Nanobody variants against a Sphingomonas PilZ domain-containing protein

Target, a PilZ domain-containing protein from Sphingomonas: MNPIDHETNDARFGRFAQTDRRANPRTPTALTATIRASGEVRRIKGEVADVSVEGCKVFTWGLHEGDEVWVAIAHLSPMPATVVWSREGVVGLRFKNPLHQSTVTHLGFL

Starting nanobody (VHH), numbered sequentially rather than by an antibody scheme: QLQLVESGGGLVQPGGSLRLSCAASGFTFSGYFMAWVRQPHGKGLEYIATIGRDSDVTWYSDSVKGRFTISRDNAKNTLYLQMNSLKPEDTAMYYCARLELEGRRFEILYKGQGTQVTVSS

Folding the sequences together gives this model.
Amino acid sequence: MNPIDHETNDARFGRFAQTDRRANPRTPTALTATIRASGEVRRIKGEVADVSVEGCKVFTWGLHEGDEVWVAIAHLSPMPATVVWSREGVVGLRFKNPLHQSTVTHLGFL
Amino acid sequence: QLQLVESGGGLVQPGGSLRLSCAASGFTFSGYFMAWVRQPHGKGLEYIATIGRDSDVTWYSDSVKGRFTISRDNAKNTLYLQMNSLKPEDTAMYYCARLELEGRRFEILYKGQGTQVTVSS
Repeated sequence: MNPIDHETNDARFGRFAQTDRRANPRTPTALTATIRASGEVRRIKGEVADVSVEGCKVFTWGLHEGDEVWVAIAHLSPMPATVVWSREGVVGLRFKNPLHQSTVTHLGFL
Repeated sequence: QLQLVESGGGLVQPGGSLRLSCAASGFTFSGYFMAWVRQPHGKGLEYIATIGRDSDVTWYSDSVKGRFTISRDNAKNTLYLQMNSLKPEDTAMYYCARLELEGRRFEILYKGQGTQVTVSS
């Protein structure tokens, strides 16, 4: 099974080859997340691919939809979260308590 | 002008090894998740390995896990794939891909022209 559904825009092949839709110049900073399932001692490392006040997307493996976890992003204290979806290599986490926008902004500057 | 240029493919016997390289230019290489994908003749693309921006996190498909190793050198803007214990079913065109996360899936925004790997007696 492919870890990432590789839908391609075949009709746009020449467009991608000729024009680069650069990732936003405010390119995401590489942030590490440490994830521990509730009741477990072992920690899983992941890389944050996206973060918002409500949750984050983390490049990692070994987590399944419905898992209750504690996630520590960068230097932040662990926060309770739920795995709301898991696709090969990427998980979506929803924080039980939303982050303040200033926290999200701060993480974007790291 | 974004460029991804794969190299290192060739003909190899079963059980052999190859190392693929992908030279990247025209974008900030270290800012992107990168992947190797392959396309056997007449079939669709298969993601085989993905690597995070700092090399700290990798993912492998079950078909290559334990045999292939993805790596990157951000100082050289280069992505690598070490392929060991090659099998005939690894025969494919191999592409270096720059990924972007769109919603719940990585999407390939760019891939190179590919390098052919043929595993045959």

All structures and outcomes here were computed predictions, and none was confirmed by experiment.

1. Changing phenylalanine 33 to threonine in the starting nanobody, the first reference, sent computed binding far down. Phe33 had rested against the target's Glu47, Ala49 and Phe59, all on strands, and with threonine the binder could not be placed reliably. A small polar side chain probably could not cover the surface that the ring had covered.

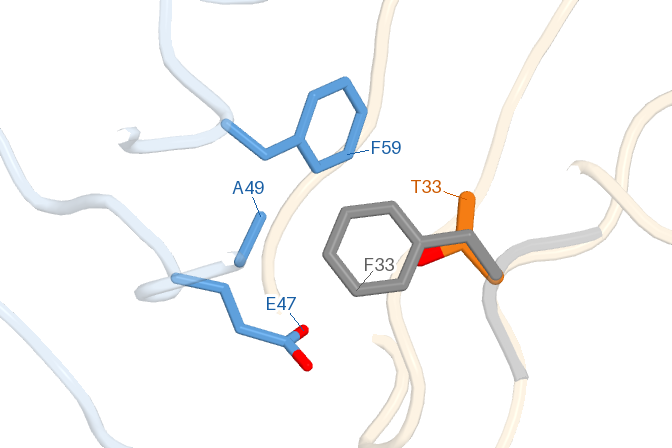
Phenylalanine 33 (gray) to threonine (orange), with the variant laid onto the earlier pose and target Glu47, Ala49 and Phe59 in blue. Throughout, dashed lines are the polar contacts of just the one model drawn; the text goes by what most predictions agree on, which may be fewer bonds.

2. The candidate with arginine 104 changed to tryptophan ranked far lower than the reference. Arg104 had lain against the target's Trp85, whereas the tryptophan variant gave no trustworthy model of the complex. Arginine can lay its flexible chain and flat, charged tip along an aromatic ring, an arrangement that a rigid indole may have been unable to copy.

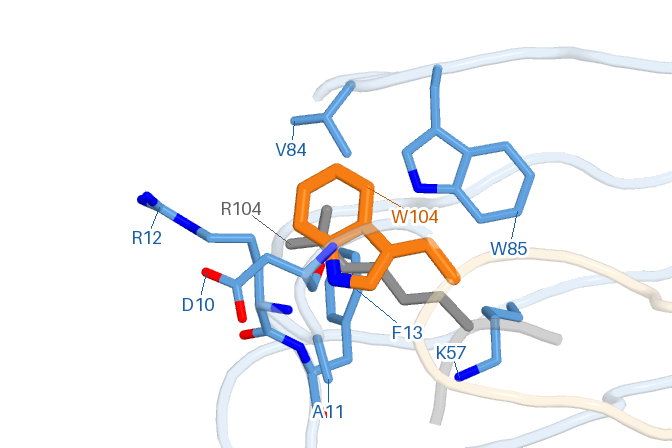
Arginine 104 to tryptophan, with target residues including Phe13, Lys57, Val84 and Trp85.

3. With aspartate 54 changed to serine, computed binding went up, and this candidate became the reference. Either side chain only grazed the target's Ala30 and Glu47, although the binder's position shifted. No new contact explained the gain, but removing a negative charge near the target's Glu47 plausibly eased a repulsion.

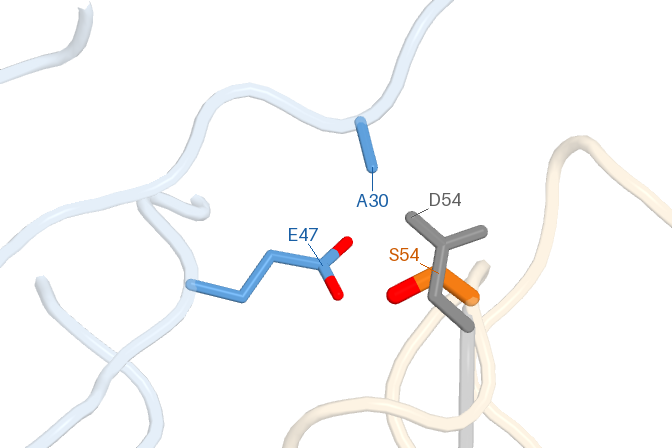
Aspartate 54 to serine, with target Ala30 and Glu47.

4. Changing glycine 52 to tryptophan gave a candidate predicted to bind far worse than the Ser54 reference. Gly52 had sat just within reach of the target's Glu47 and Phe59, and with tryptophan the binding mode became uncertain. There was probably too little room against the target's strands for a large ring system.

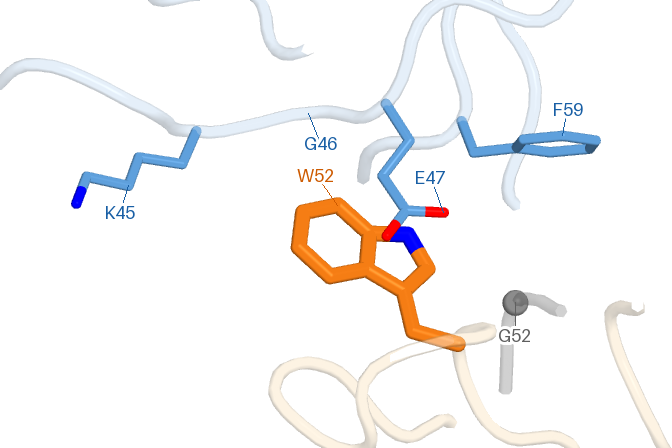
Glycine 52 to tryptophan, with target Lys45, Gly46, Glu47 and Phe59.

5. The change of isoleucine 108 to phenylalanine left computed binding about the same and was not kept. Ile108 had brushed the target's Ile4, while Phe108 settled against the target's Thr8 in a shifted pose. This closer contact near the target's amino terminus appeared to be worth little.

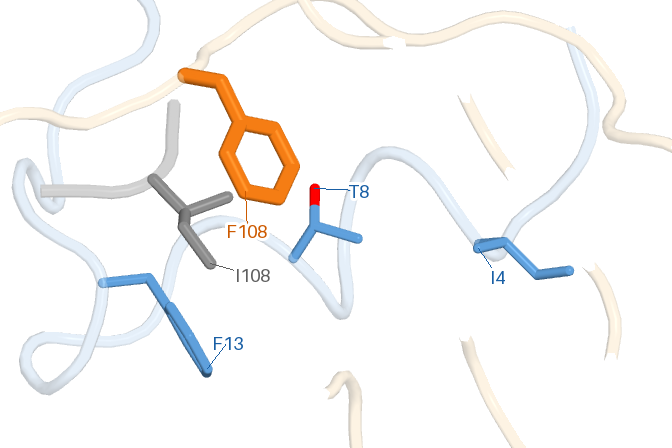
Isoleucine 108 to phenylalanine, with target Ile4, Thr8 and Phe13.

6. When phenylalanine 106 was changed to leucine, the candidate ranked lower than the reference. Phe106 had spanned the target's Phe59 and Val90, but leucine reached only Phe59. The binder also moved, so that its Phe33 lost the target's Ala49, and its Thr50 and Val57 came off the target's Phe59. Hydrophobic character alone seemed insufficient, and the broad ring may have helped seat the neighbouring contacts.

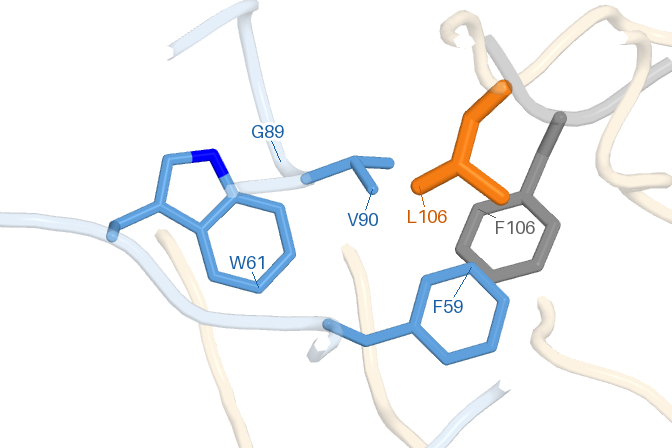
Phenylalanine 106 to leucine, with target Phe59, Trp61, Gly89 and Val90.

7. Changing phenylalanine 106 to tyrosine drove computed binding down sharply. Where phenylalanine had fitted against the target's Phe59 and Val90, tyrosine yielded no dependable placement of the binder. The only addition was a hydroxyl group, which suggested that this nonpolar patch lacked either the space or a hydrogen-bonding partner for it.

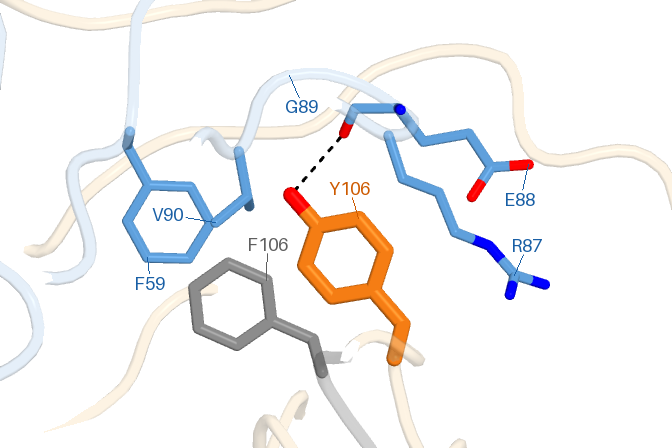
Phenylalanine 106 to tyrosine, with target Phe59, Arg87, Glu88, Gly89 and Val90.

8. The candidate with the binder's tryptophan 59 changed to threonine was predicted to bind worse. The tryptophan had pressed against the target's Phe59 and Trp61, and threonine kept only Phe59. The pose shifted and took the binder's Arg105 away from the like-charged target Arg87, but any relief was apparently outweighed by the lost aromatic contact.

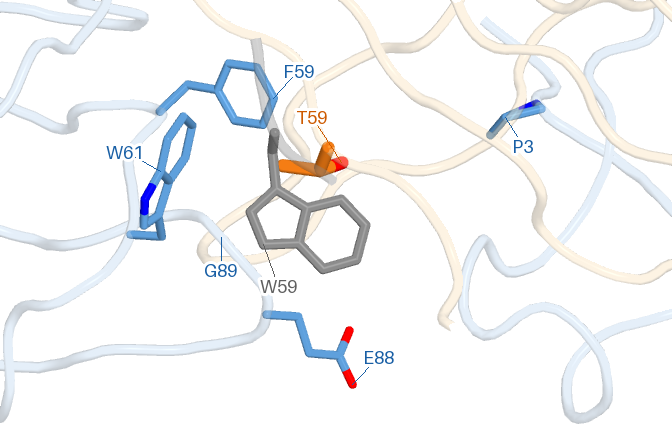
Binder tryptophan 59 to threonine, with target residues including Phe59, Trp61 and Glu88.

9. With leucine 109 changed to aspartate, the candidate ranked higher and became the reference, now carrying Ser54 and Asp109. Leu109 had leaned on the target's Phe16, whereas aspartate made no consistent contact with the target. In the altered pose, the binder's Arg105 no longer lay close to the target's Arg87. The leucine contact was evidently dispensable, and giving it up may have let the binder settle more favorably.

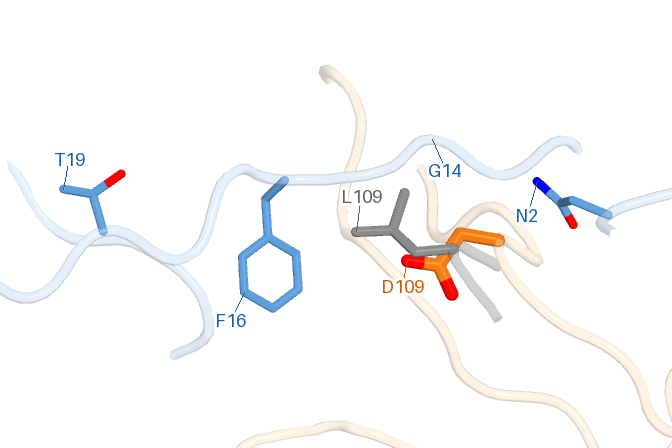
Leucine 109 to aspartate, with target Asn2, Gly14, Phe16 and Thr19.

10. Changing glutamate 100 to arginine produced a candidate that ranked about level with the reference, so glutamate stayed. Glu100 had only skimmed the target's Ala17 and Gln18, and Arg100 found no lasting partner as the pose moved. The tolerance of a full charge reversal suggested that this side chain contributed little at that stage.

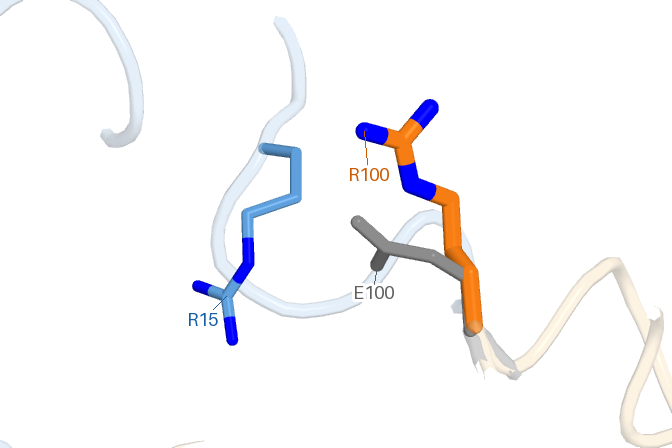
Glutamate 100 to arginine, with the old binder laid onto the new pose and target Arg15 drawn.

11. After leucine 99 was changed to tyrosine, computed binding went down. Neither residue held a contact with the target, yet the interface rearranged. The binder's Phe33 and Thr50 picked up the target's Trp61, and its Leu101 reached the target's Phe59. Meanwhile, Phe33 left the target's Ala49, and binder Thr50 and Val57 left the target's Phe59. Those same losses had accompanied leucine at position 106, suggesting that the larger tyrosine indirectly disturbed a preferred fit over the strands.

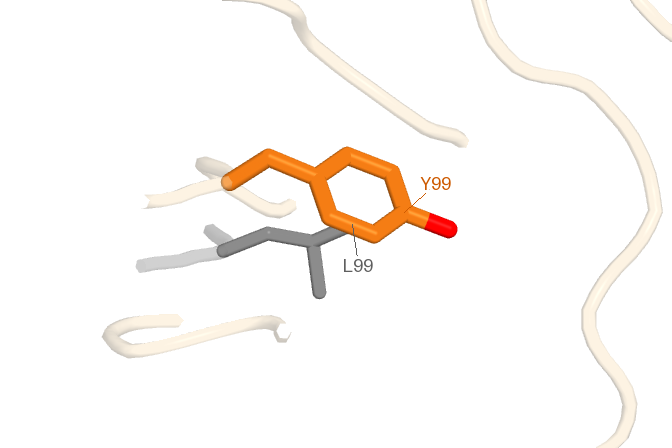
Leucine 99 to tyrosine, with no target residue near enough to be drawn.

12. The change of glycine 31 to threonine made no appreciable difference to computed binding and was not carried forward. A faint contact with the target's Pro28 gave way to equally faint ones with its Arg26 and Thr27 as the binder shifted. The position seemed to lie at the rim, with room for a small side chain but little to gain from it.

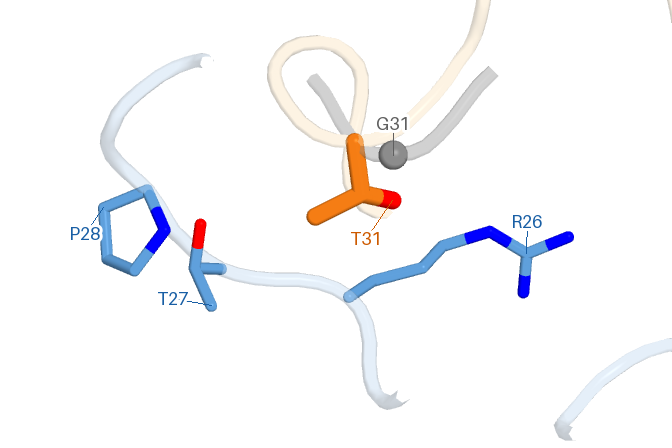
Glycine 31 to threonine, with target Arg26, Thr27 and Pro28.

13. With aspartate 109 changed to serine, the candidate was predicted to bind about as well as the reference, which kept Asp109. Neither side chain engaged the target consistently. The pose moved so that the binder's Arg105 replaced its Arg104 near the target's Arg87, exchanging one like-charge pairing for another. Since neutral serine did about as well, the earlier gain here probably came from replacing leucine with a small polar residue rather than from the negative charge.

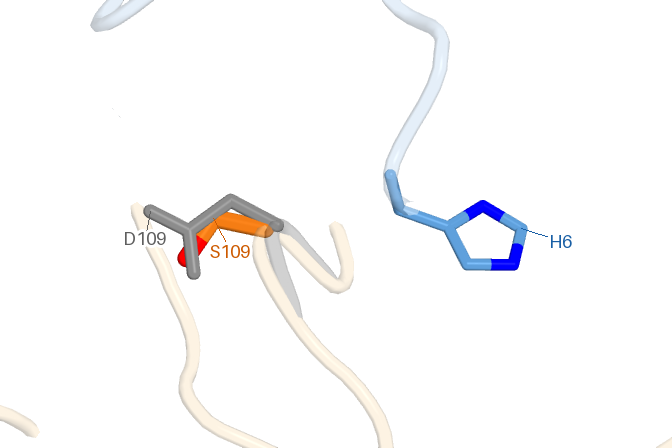
Aspartate 109 to serine, with the old binder laid onto the new pose and target His6 drawn.

14. Changing threonine 58 to alanine sent computed binding up, and Ala58 joined Ser54 and Asp109 in the reference. Both residues made only glancing contact with the target's Phe59 and Trp61, so the contacts did not explain the result. The pose did shift, and a smaller residue may have let its neighbours in the binder, Val57 and Trp59, sit better against those rings.

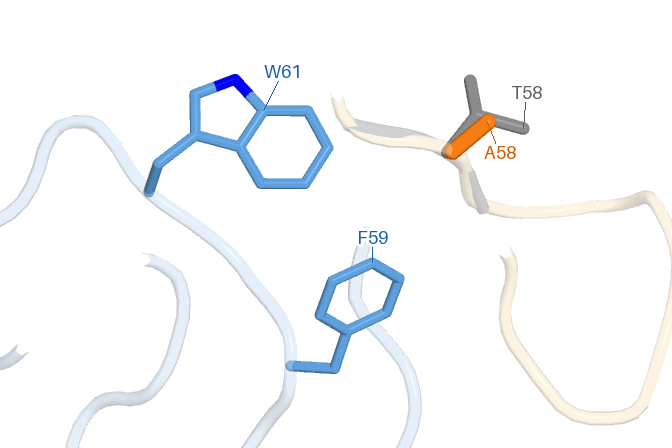
Threonine 58 to alanine, with the old binder laid onto the new pose and target Phe59 and Trp61 drawn.

15. The candidate with glutamate 102 changed to arginine ranked roughly even with the reference and did not replace it. Glu102 had had no regular partner on the target, and Arg102 just reached the target's Gly14. The shifted pose added a backbone hydrogen bond between binder Asp56 and target Lys45, without a net benefit. Charge seemed to matter little here, as at position 100.

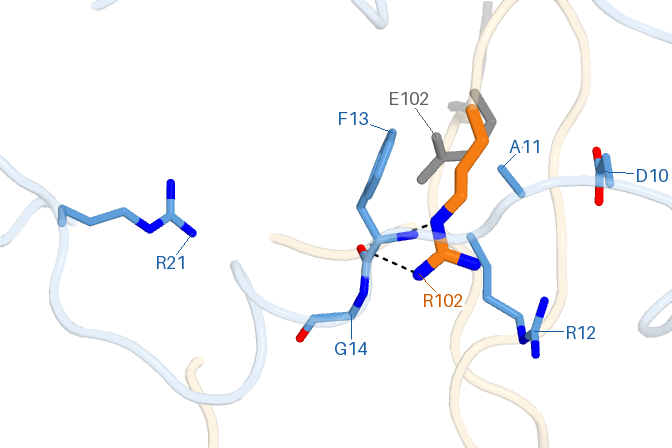
Glutamate 102 to arginine, with target residues including Asp10, Phe13, Gly14 and Arg21.

16. When glycine 31 was changed to serine, computed binding held about steady, and glycine was retained. In this reference Gly31 had no persistent target contact, and serine lightly touched the target's Ala17 after a shift in pose. As with threonine, a small polar side chain appeared to be tolerated without adding anything useful.

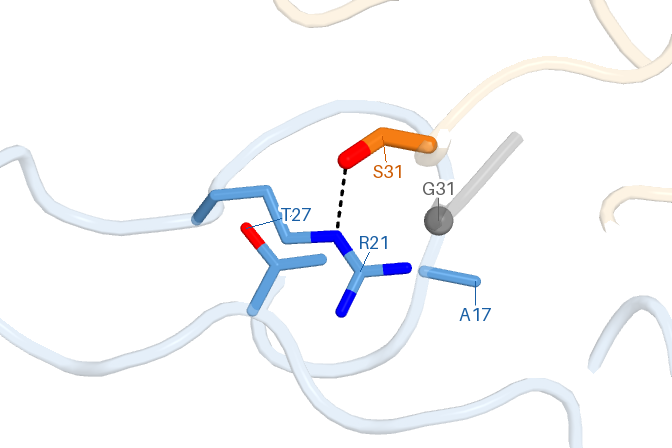
Glycine 31 to serine, with target Ala17, Arg21 and Thr27.

17. With glycine 52 changed to methionine, the candidate ranked far lower than the reference. Glycine had scarcely met the target's Glu47 and Phe59, while methionine pressed against both and against the target's Gly46. The binder moved, its Val57 lost the target's Gly46, and its Tyr47 gained the target's Phe13. Taken with the tryptophan result, this suggested that bulk at position 52 pushed the binder out of its preferred fit, even when the new side chain made contacts of its own.

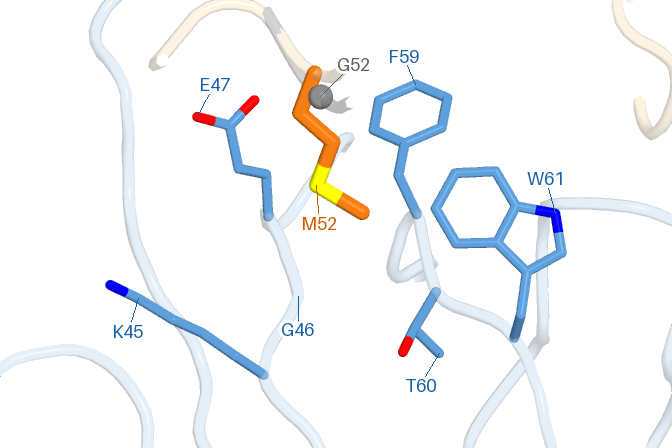
Glycine 52 to methionine, with target residues including Gly46, Glu47, Phe59 and Trp61.

The best design overall was candidate 14, which combined aspartate 54 to serine, threonine 58 to alanine and leucine 109 to aspartate. It ranked far higher than the start, and its interface was predicted with moderate confidence.

Final sequence: QLQLVESGGGLVQPGGSLRLSCAASGFTFSGYFMAWVRQPHGKGLEYIATIGRSSDVAWYSDSVKGRFTISRDNAKNTLYLQMNSLKPEDTAMYYCARLELEGRRFEIDYKGQGTQVTVSS

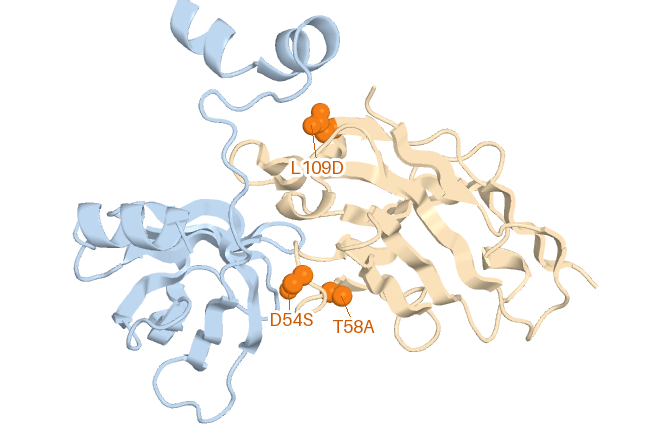
The whole final complex, with the target in pale blue, the binder in pale orange and the side chains that differ from the start as orange spheres.

The predictions favored a binder that covered the target's Phe59 and its surroundings with aromatic side chains. Binder Phe33 lay on target Glu47, Ala49 and Phe59, binder Trp59 on target Phe59 and Trp61, and binder Phe106 on target Phe59 and Val90. Arginine was preferred to tryptophan at binder position 104, against target Trp85, despite the nearby positive charge of target Arg87.

Other modelled contacts came from positions that were never varied. The binder's Thr50 and Val57 helped cover target Phe59, its Leu101 rested on target Lys57 and Val90, and its Gly103 made a backbone hydrogen bond with that lysine. The binder's Arg53 and Arg105 formed salt bridges with target Glu47 and Glu88, respectively.

Around this core, the predictions favored small residues in the binder: glycine at 52, neutral serine at 54, alanine at 58, and aspartate or serine at 109. They were largely indifferent to the changes tried at 31, 100, 102 and 108. They disfavored bulk at 52, an acidic residue at 54, tyrosine at 99 or 106, leucine at 109, and smaller replacements for the rings at 33, 59 and 106.